# Nanobody substitutions against S-adenosylmethionine decarboxylase proenzyme

The site on this S-adenosylmethionine decarboxylase proenzyme from Pseudomonadota posed a mixed chemical problem. A strand offered backbone hydrogen bonds, the neighbouring helix combined hydrophobic and polar side chains, and a nearby loop carried both acidic and basic groups. A nanobody had to cover the nonpolar surface without leaving polar groups unpaired.

Target sequence: MTEAASGAETGPQYRPGTHILLDFWGATGLDDQSFIEQAMRRAAAACNATVLETRFHHFGANSGITGVALLAESHISIHTWPETGYVALDVFMCGDCRAEEAIAPLQAAFQPSNLKITAVARGSLTPDASA

Starting nanobody: QVQLQESGGGLVQAGGSLRLSCAASGHTRILLVMGWFRQAPGKEREFVGAILLYNGSTSYADSVKDRFTISRDNAKNTVYLEMNNLKPEDTAVYYCAAARTYGNVVISPEEVDYWGQGTQVTVSS

Co-folded model of the target and the binder:
């Protein structure tokens, strides 16, 4: 018998999680892997999440970075386009974590001039009929 | 699923004040913005103002700027609209609105994911 993620699940019940999708335009620091890693670690800390490991791939100077922070609570991922100033981030966490708390530190770190942020419920026991 | 419940509407004389409340329940963690729209008879629903739930930043329609204030109590999942110096043209049904997506300060009715049932505000001259 397997417990579902988030630790509070028993039997057929699942805890909903939250997935925050962030699009930032006019962002800075997008070719600096060390800066990006620290920004993602601070975002995880703001959510009281535990970083297990990080992995990044740098595509070459000014060609962007893709990366992930693996968390005990799920993940944060990033892909940057320093040549245009665009970055795509996603923050996925179990229902006990407050993934929305990552928004402010990520916005402060990357300083976008324009943004779009979407929150999506994940792992609900029933589909959202109003969607 | 999210449910929004307004309260605080009523009849008030011009120049008076009124405070509306909107309590959110259900999957409130996915809400990024809450705000208010209003609809006068025979008119389209129009934006009044909004607040970003993660940082408290507010925006307002020009017609209500400096007279209306939006505030929040995140612990109660509640936002408020304090309306001062009310005018007869403020008469409308006021709707609480919430969205899971934020990109612009002003949101259109089509961008709203959840609506309240509305509360009537009537400003007599």
């Amino acid at each position: 018998m397997t417990e579902a993620a988030s630790g509070a699940e028993t039997g057929p019940q699942y805890r909903p999680g939250t997935h925050i999708l962030l699009d930032f335009w006019g962002a800075t620091g997008l070719d600096d892997q060390s800066f990006i890693e620290q920004a993602m670690r601070r975002a995880a800390a703001a959510c009281n999440a535990t970083v297990l490991e990080t992995r990044f791939h740098h595509f070459g100077a000014n060609s962007g970075i893709t990366g992930v922070a693996l968390l005990a609570e799920s993940h944060i991922s990033i892909h940057t386009w320093p040549e245009t100033g665009y970055v795509a981030l996603d923050v996925f966490m179990c229902g006990d974590c407050r993934a929305e708390e990552a928004i402010a530190p990520l916005q402060a770190a990357f300083q976008p001039s324009n943004l779009k942020i979407t929150a999506v419920a994940r792992g609900s026991l029933t589909p959202d009929a109003s969607a | 699923q999210v449910q929004l419940q307004e309260s605080g509407g009523g009849l008030v004389q011009a120049g008076g004040s009124l405070r509306l409340s909107c309590a959110a329940s259900g999957h409130t963690r996915i809400l990024l913005v809450m705000g208010w729209f209003r609809q006068a008879p025979g008119k389209e629903r129009e934006f009044v103002g909004a607040i970003l739930l993660y940082n408290g930043s507010t925006s307002y329609a020009d017609s209500v700027k400096d007279r209306f204030t939006i505030s929040r109590d995140n612990a109660k999942n509640t936002v408020y609209l304090e309306m001062n110096n009310l005018k007869p043209e403020d008469t409308a049904v006021y709707y609480c609105a919430a969205a899971r997506t934020y990109g612009n300060v002003v949101i259109s009715p089509e961008e709203v994911d959840y609506w309240g049932q509305g509360t009537q505000v009537t400003v007599s001259s």

All structures and outcomes here were computed, and none was measured in an assay. Numbering runs sequentially along each chain and follows no antibody scheme.

Initially, the binder's Ile30 and Leu32 in CDR1 lay along target strand residues Ile117 to Ala121, while CDR3 hydrogen-bonded to that strand. Binder Tyr54 in CDR2 reached the target helix, and binder Arg29 lay against target Arg98. Each variant was built from and compared with the template, meaning the best design up to that point.

## 1. R100T

R100T scored above the starting design and became the template. This CDR3 position kept its backbone hydrogen bond with target Ala119, so the long, charged side chain was unnecessary for that pairing. Binder His27 gained contact with target Ala121, while binder Thr101 lost its hydrogen bond to target Thr118. These small shifts did not clearly explain the gain.

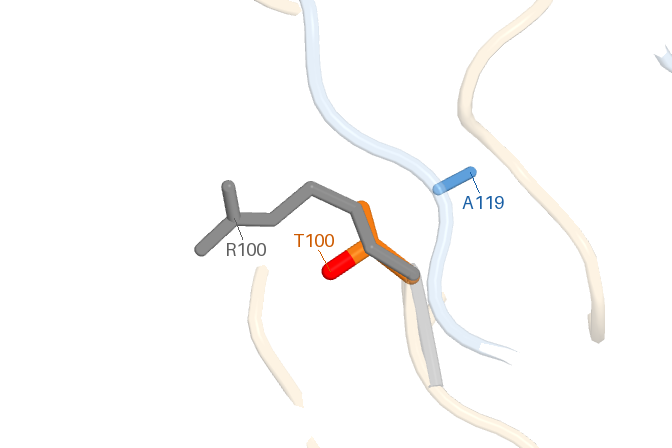
R100T near target Ala119, with the old side chain gray, the new one orange and the target blue. These views use one predicted model apiece and draw its polar contacts as dashes; only those that persist from model to model count as bonds in the text.

## 2. L32Q/Y54R

Predicted affinity fell sharply with L32Q/Y54R, and the complex could not be modelled reliably. Binder Leu32 had covered target Ile117, Thr118 and Ala119, while Tyr54 had rested against target Ile103 and Ile117 and hydrogen-bonded to Gln107. An amide and a charge probably suited this largely nonpolar patch poorly, though their effects could not be separated.

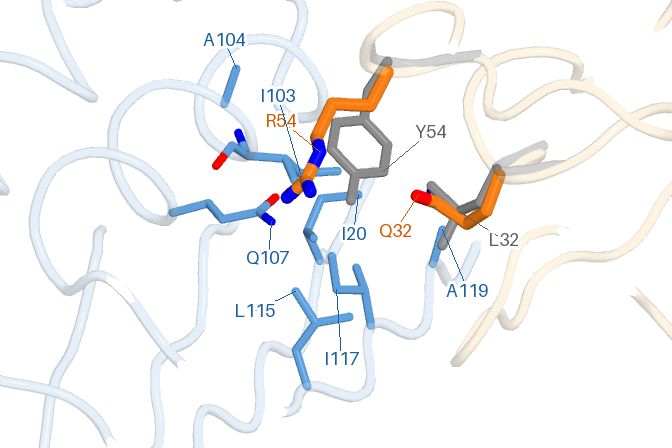
L32Q/Y54R laid onto the earlier pose, with target Ile103, Gln107, Ile117 and Ala119.

## 3. H27K/R29N

The CDR1 pair H27K/R29N scored below the template. Lysine only grazed target Ala121, whereas the histidine ring had contacted both Pro16 and Ala121. Asn29 hydrogen-bonded to target Thr18 but gave up arginine's bond to the Cys97 backbone and its contact with Glu100. Binder Ile30 also left target Val120. Removing a positive charge near target Arg15 and Arg98 apparently did not offset these losses.

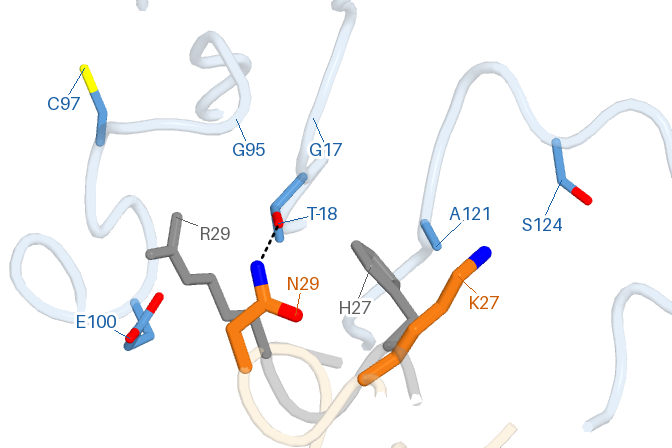
H27K/R29N with target Thr18, Cys97, Glu100 and Ala121.

## 4. T100V/Y102N

T100V/Y102N lowered predicted affinity. Both CDR3 positions kept their backbone bonds, to target Ala119 and Ile117, but the small, polar Asn102 lost tyrosine's contact with target Leu115. Binder Tyr54 also lost its bond to target Gln107, although Thr101 regained one to target Thr118. The missing ring was a plausible cause, but neither substitution was tested alone.

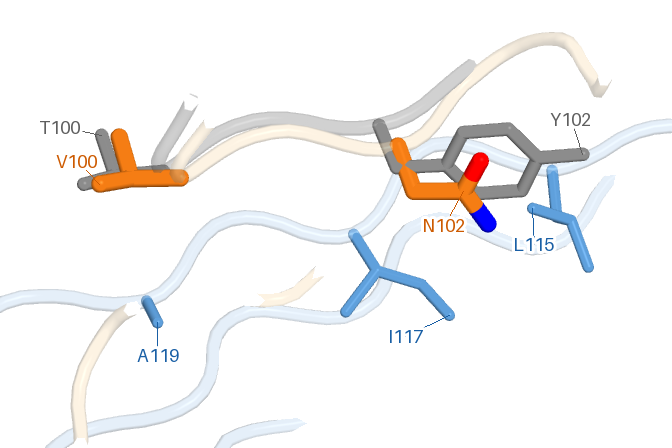
T100V/Y102N with target Leu115, Ile117 and Ala119.

## 5. L32V/T100P

L32V/T100P scored about level with the template, which was kept. The shorter Val32 retained only Ile117 of leucine's target partners, while binder Tyr54 added contact with target Ala104. Pro100 preserved the backbone bond with target Ala119. Since proline has no amide hydrogen, the binder presumably supplied the carbonyl in that bond.

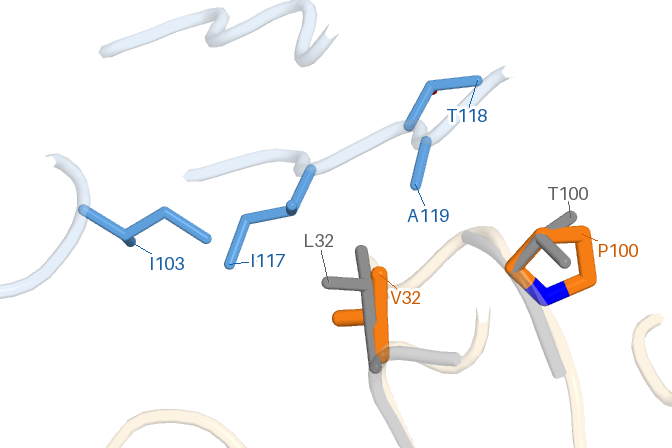
L32V/T100P with target Ile117, Thr118 and Ala119.

## 6. I30L/L32M

With I30L/L32M, predicted affinity fell. Leu30 kept isoleucine's contacts with target Ala119, Val120 and Ala121. Met32 held target Ile117 but traded Thr118 and Ala119 for Ile103 on the helix, and binder His27 left target Ala121. Poorer coverage of the strand may have outweighed a new salt bridge between binder Arg29 and target Glu100 and extra helix contact from Tyr54.

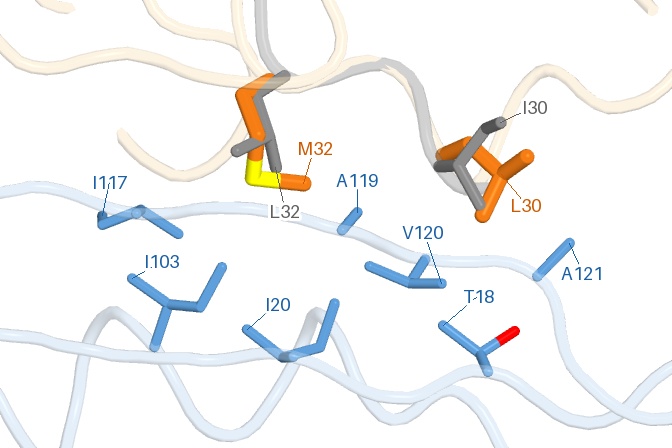
I30L/L32M with target Ile103, Ile117, Ala119, Val120 and Ala121.

## 7. Y54D/T101Q

Y54D/T101Q came in below the template. Asp54 merely brushed target Glu100 and Ile103, giving up tyrosine's hydrophobic packing and its bond to Gln107. In CDR3, Gln101 hydrogen-bonded to target Lys116 and lay against Thr118. Those gains seemed insufficient to pay for replacing a ring with a short carboxylate beside a hydrophobic patch.

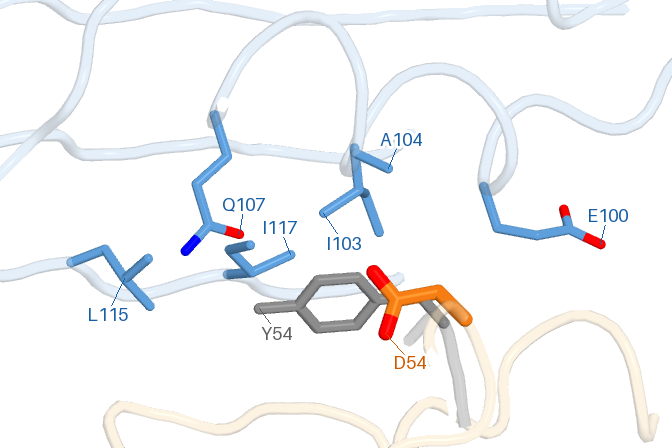
Y54D with target Glu100, Ile103, Gln107 and Ile117.

## 8. L52V/S57T

Predicted affinity rose with L52V/S57T, and this variant became the template. Neither CDR2 position touched the target consistently before or after, so direct contacts did not explain the result. Both new side chains are β-branched, which restricts backbone freedom and might have steadied the loop carrying binder Tyr54.

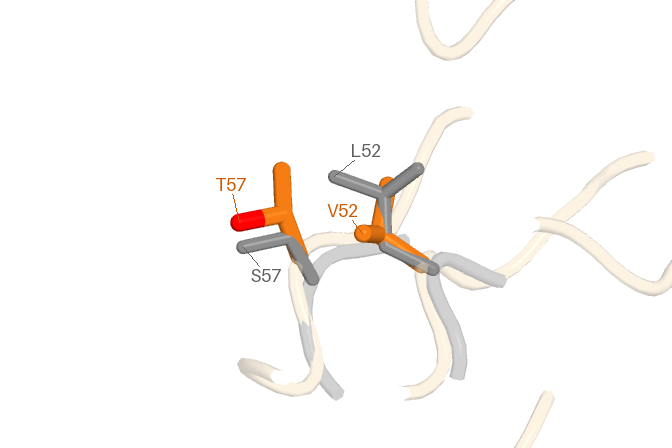
L52V/S57T, with no target residue close enough to be drawn.

## 9. R29Q/Y54I

R29Q/Y54I scored below the new template. Binder Arg29 had hydrogen-bonded to the backbone of target Gly95, Asp96 and Cys97, whereas Gln29 made only glancing contact with Thr18, Arg98 and Glu100. Ile54 lost tyrosine's hold on target Ile103, Ala104, Gln107 and Ile117. Both replacements were probably too short, and additional CDR3 contacts with the strand did not compensate.

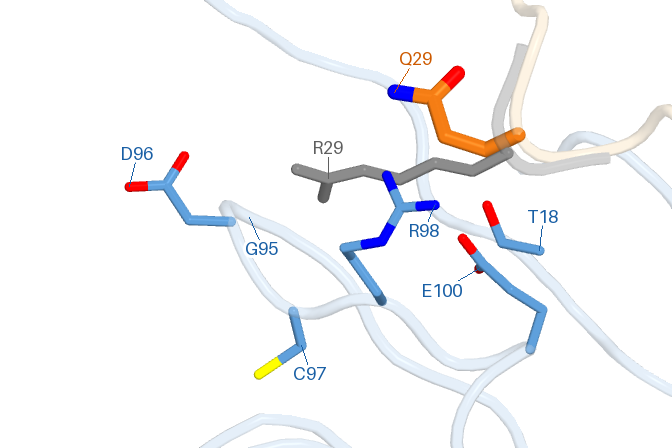
R29Q with target Gly95, Asp96, Cys97, Arg98 and Glu100.

## 10. L32G

L32G scored far below the template. Without a side chain, this CDR1 position no longer covered target Ile117, Thr118 and Ala119. Binder Thr101 and Tyr102 gained contacts with target Thr118 and Ile117, respectively, but Tyr102 left Leu115. Glycine probably left a gap in the middle of the interface and may also have loosened the loop.

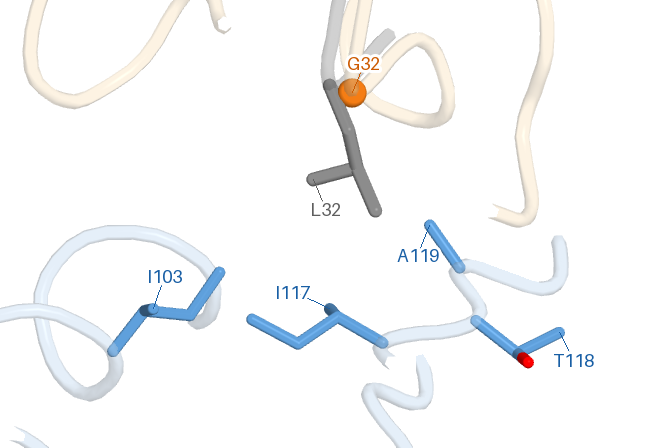
L32G with target Ile103, Ile117, Thr118 and Ala119.

## 11. V52L

V52L, which restored the original leucine while keeping Thr57, reduced predicted affinity. Position 52 still stayed clear of the target, yet binder His27 lost contact with target Ala121 and Arg29 lost its bond to the target Asp96 backbone. The reversion showed that valine contributed in this background, presumably indirectly. It left the value of Thr57 unsettled.

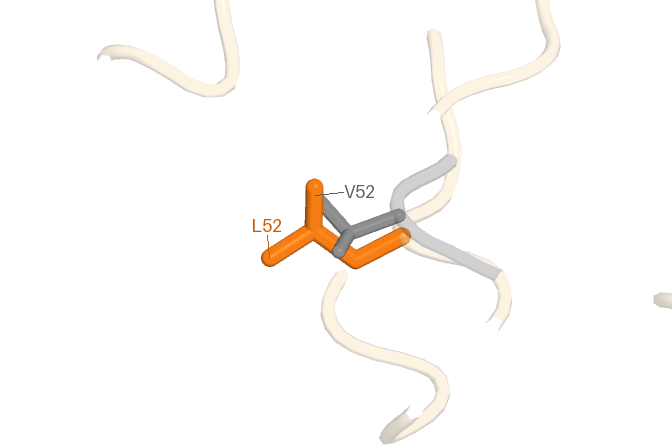
V52L, with no target residue near enough to be shown.

## 12. N55G

Predicted affinity dropped with N55G. Neither residue contacted the target consistently, but the adjacent binder Tyr54 lost target Ile103 and its bond to Gln107, meeting Glu100 instead. Binder Arg29 exchanged its bond to the target Asp96 backbone for a salt bridge with Glu100. Asparagine may have helped shape CDR2 so that the tyrosine sat properly.

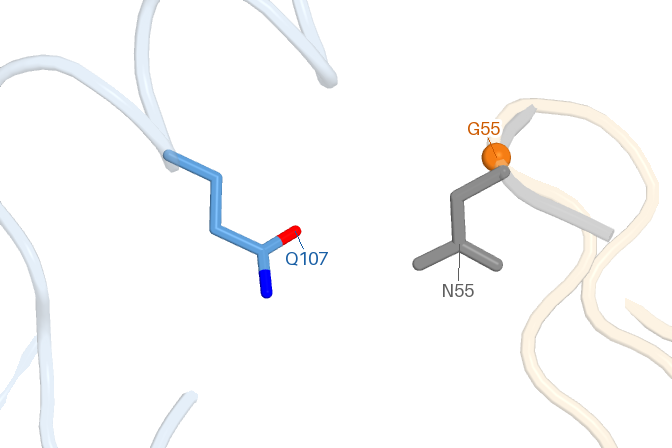
N55G near target Gln107.

## 13. N55S/T100N

N55S/T100N scored below the template. Ser55, like asparagine, had no lasting target contact. Asn100 kept the backbone pairing with target Ala119 and added another bond to that backbone, while binder Arg29 lost contact with target Glu100. The contacts did not clearly account for the decline, though it was consistent with a preference for asparagine at binder position 55.

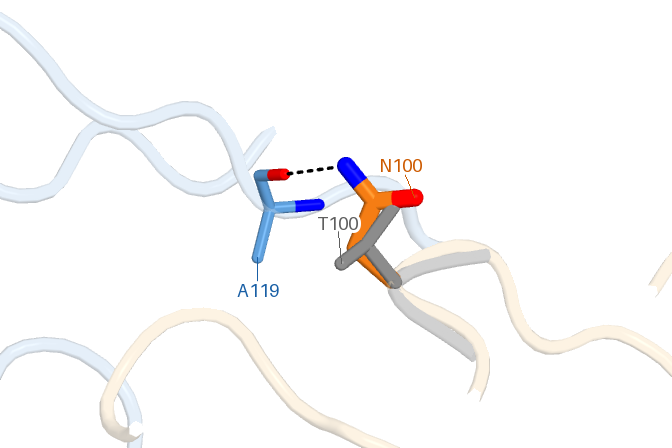
T100N near target Ala119.

## 14. Y54E

Y54E caused a large fall in predicted affinity. Glutamate kept contact with target Ile103 but lost Ala104, Ile117 and the bond to Gln107. Binder Arg29 also lost its bond to the target Asp96 backbone, while CDR3 gained strand contacts. Placing a carboxylate against nonpolar surface, near target Glu100, probably added a desolvation cost to the lost packing.

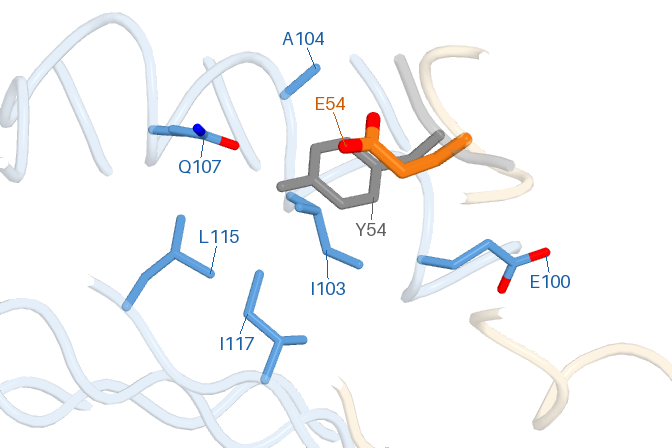
Y54E with target Glu100, Ile103, Ala104, Gln107 and Ile117.

## 15. Y54F

Y54F scored below the template. Removing only the hydroxyl eliminated the hydrogen bond to target Gln107, and the ring also lost Ala104 and Ile117, keeping just Ile103. The hydroxyl therefore appeared both to supply a polar contact and to hold the ring between helix and strand.

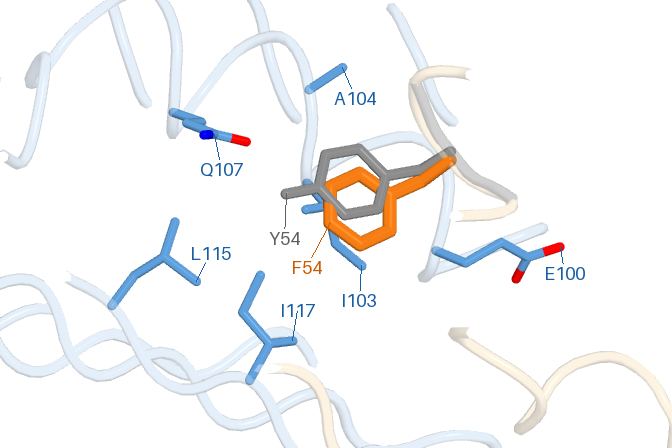
Y54F with target Ile103, Ala104, Gln107 and Ile117.

## 16. I30L/G103S

I30L/G103S left predicted affinity essentially unchanged, and the template stayed. Leu30 again covered target Ala119, Val120 and Ala121. In CDR3, Ser103 settled against target Lys116, which glycine had only skimmed, while binder Arg29 lost its bond to the target Asp96 backbone. This apparent tolerance of Leu30 suggested, without proving, that methionine had been the liability in variant 6.

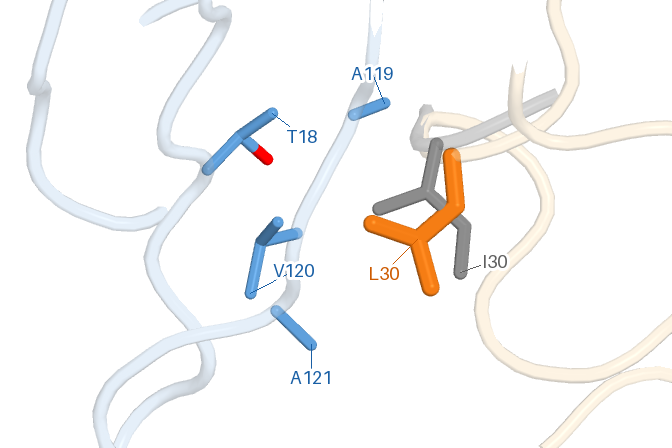
I30L with target Ala119, Val120 and Ala121.

## 17. R29V

R29V brought predicted affinity down. Valine could not hydrogen-bond to the target's Gly95 to Cys97 backbone and lay against Ala121 instead, with the nanobody docked differently. Binder Ile30 moved from target Ala119 and Val120 toward Thr18 and Glu100, and His27 left target Ala121. Arginine thus seemed to fix the position of CDR1, despite the like charge of target Arg98 nearby.

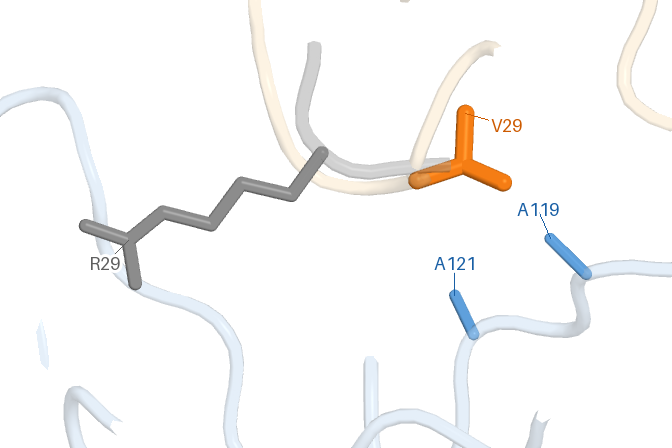
R29V with target Ala119 and Ala121, the old binder laid onto the new pose.

## 18. R29K/L32F

R29K/L32F scored far below the template and yielded no dependable binding geometry. Lysine kept the charge but lacked the guanidinium group suited to bonding several carbonyls along the target's Gly95 to Cys97 loop. Phenylalanine may have been too bulky for leucine's place over target Ile117 to Ala119. Either or both could have been responsible.

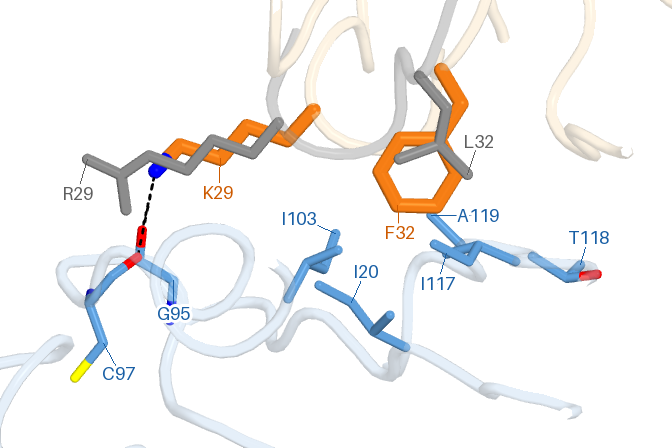
R29K/L32F with target Gly95, Cys97, Ile117, Thr118 and Ala119.

## The resulting design and the target's preferences

The best design was variant 8, carrying L52V/S57T/R100T. It scored far above the starting nanobody, and its interface was predicted with confidence.

Final sequence: QVQLQESGGGLVQAGGSLRLSCAASGHTRILLVMGWFRQAPGKEREFVGAIVLYNGTTSYADSVKDRFTISRDNAKNTVYLEMNNLKPEDTAVYYCAAATTYGNVVISPEEVDYWGQGTQVTVSS

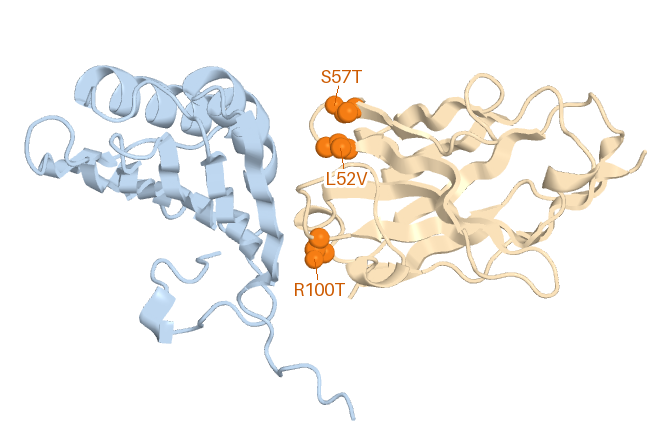
The final complex, with the target pale blue, the binder pale orange and side chains that differ from the start as orange spheres.

The predictions favored aliphatic cover for the target strand. Binder position 30 took isoleucine, or apparently leucine, over target Ala119 to Ala121, and position 32 suited leucine over Ile117 to Ala119, with valine tolerated in one pair. CDR3 paired with the same strand through the backbones of binder Thr100 and Tyr102, whose ring also covered target Leu115. Threonine was preferred to arginine at binder position 100.

On either side of these contacts, the predictions favored side chains that combined reach with hydrogen bonding. Binder Tyr54 spanned target Ile103, Ala104 and Ile117 while bonding to Gln107, and binder Arg29 bonded to the target's Gly95 to Cys97 backbone. Binder His27 lay against target Pro16 and Ala121 and bonded to Thr18. Val52 and Asn55 appeared to support the binder from outside the interface.

The clearest things to avoid were glycine at binder position 32 or 55, an acid or the loss of the hydroxyl at 54, and a short hydrophobic residue at 29. Variants with glutamine, methionine or phenylalanine at 32 also scored lower, though always alongside another substitution. An added hydrogen bond or salt bridge did not rescue predicted affinity when the main contacts were disturbed.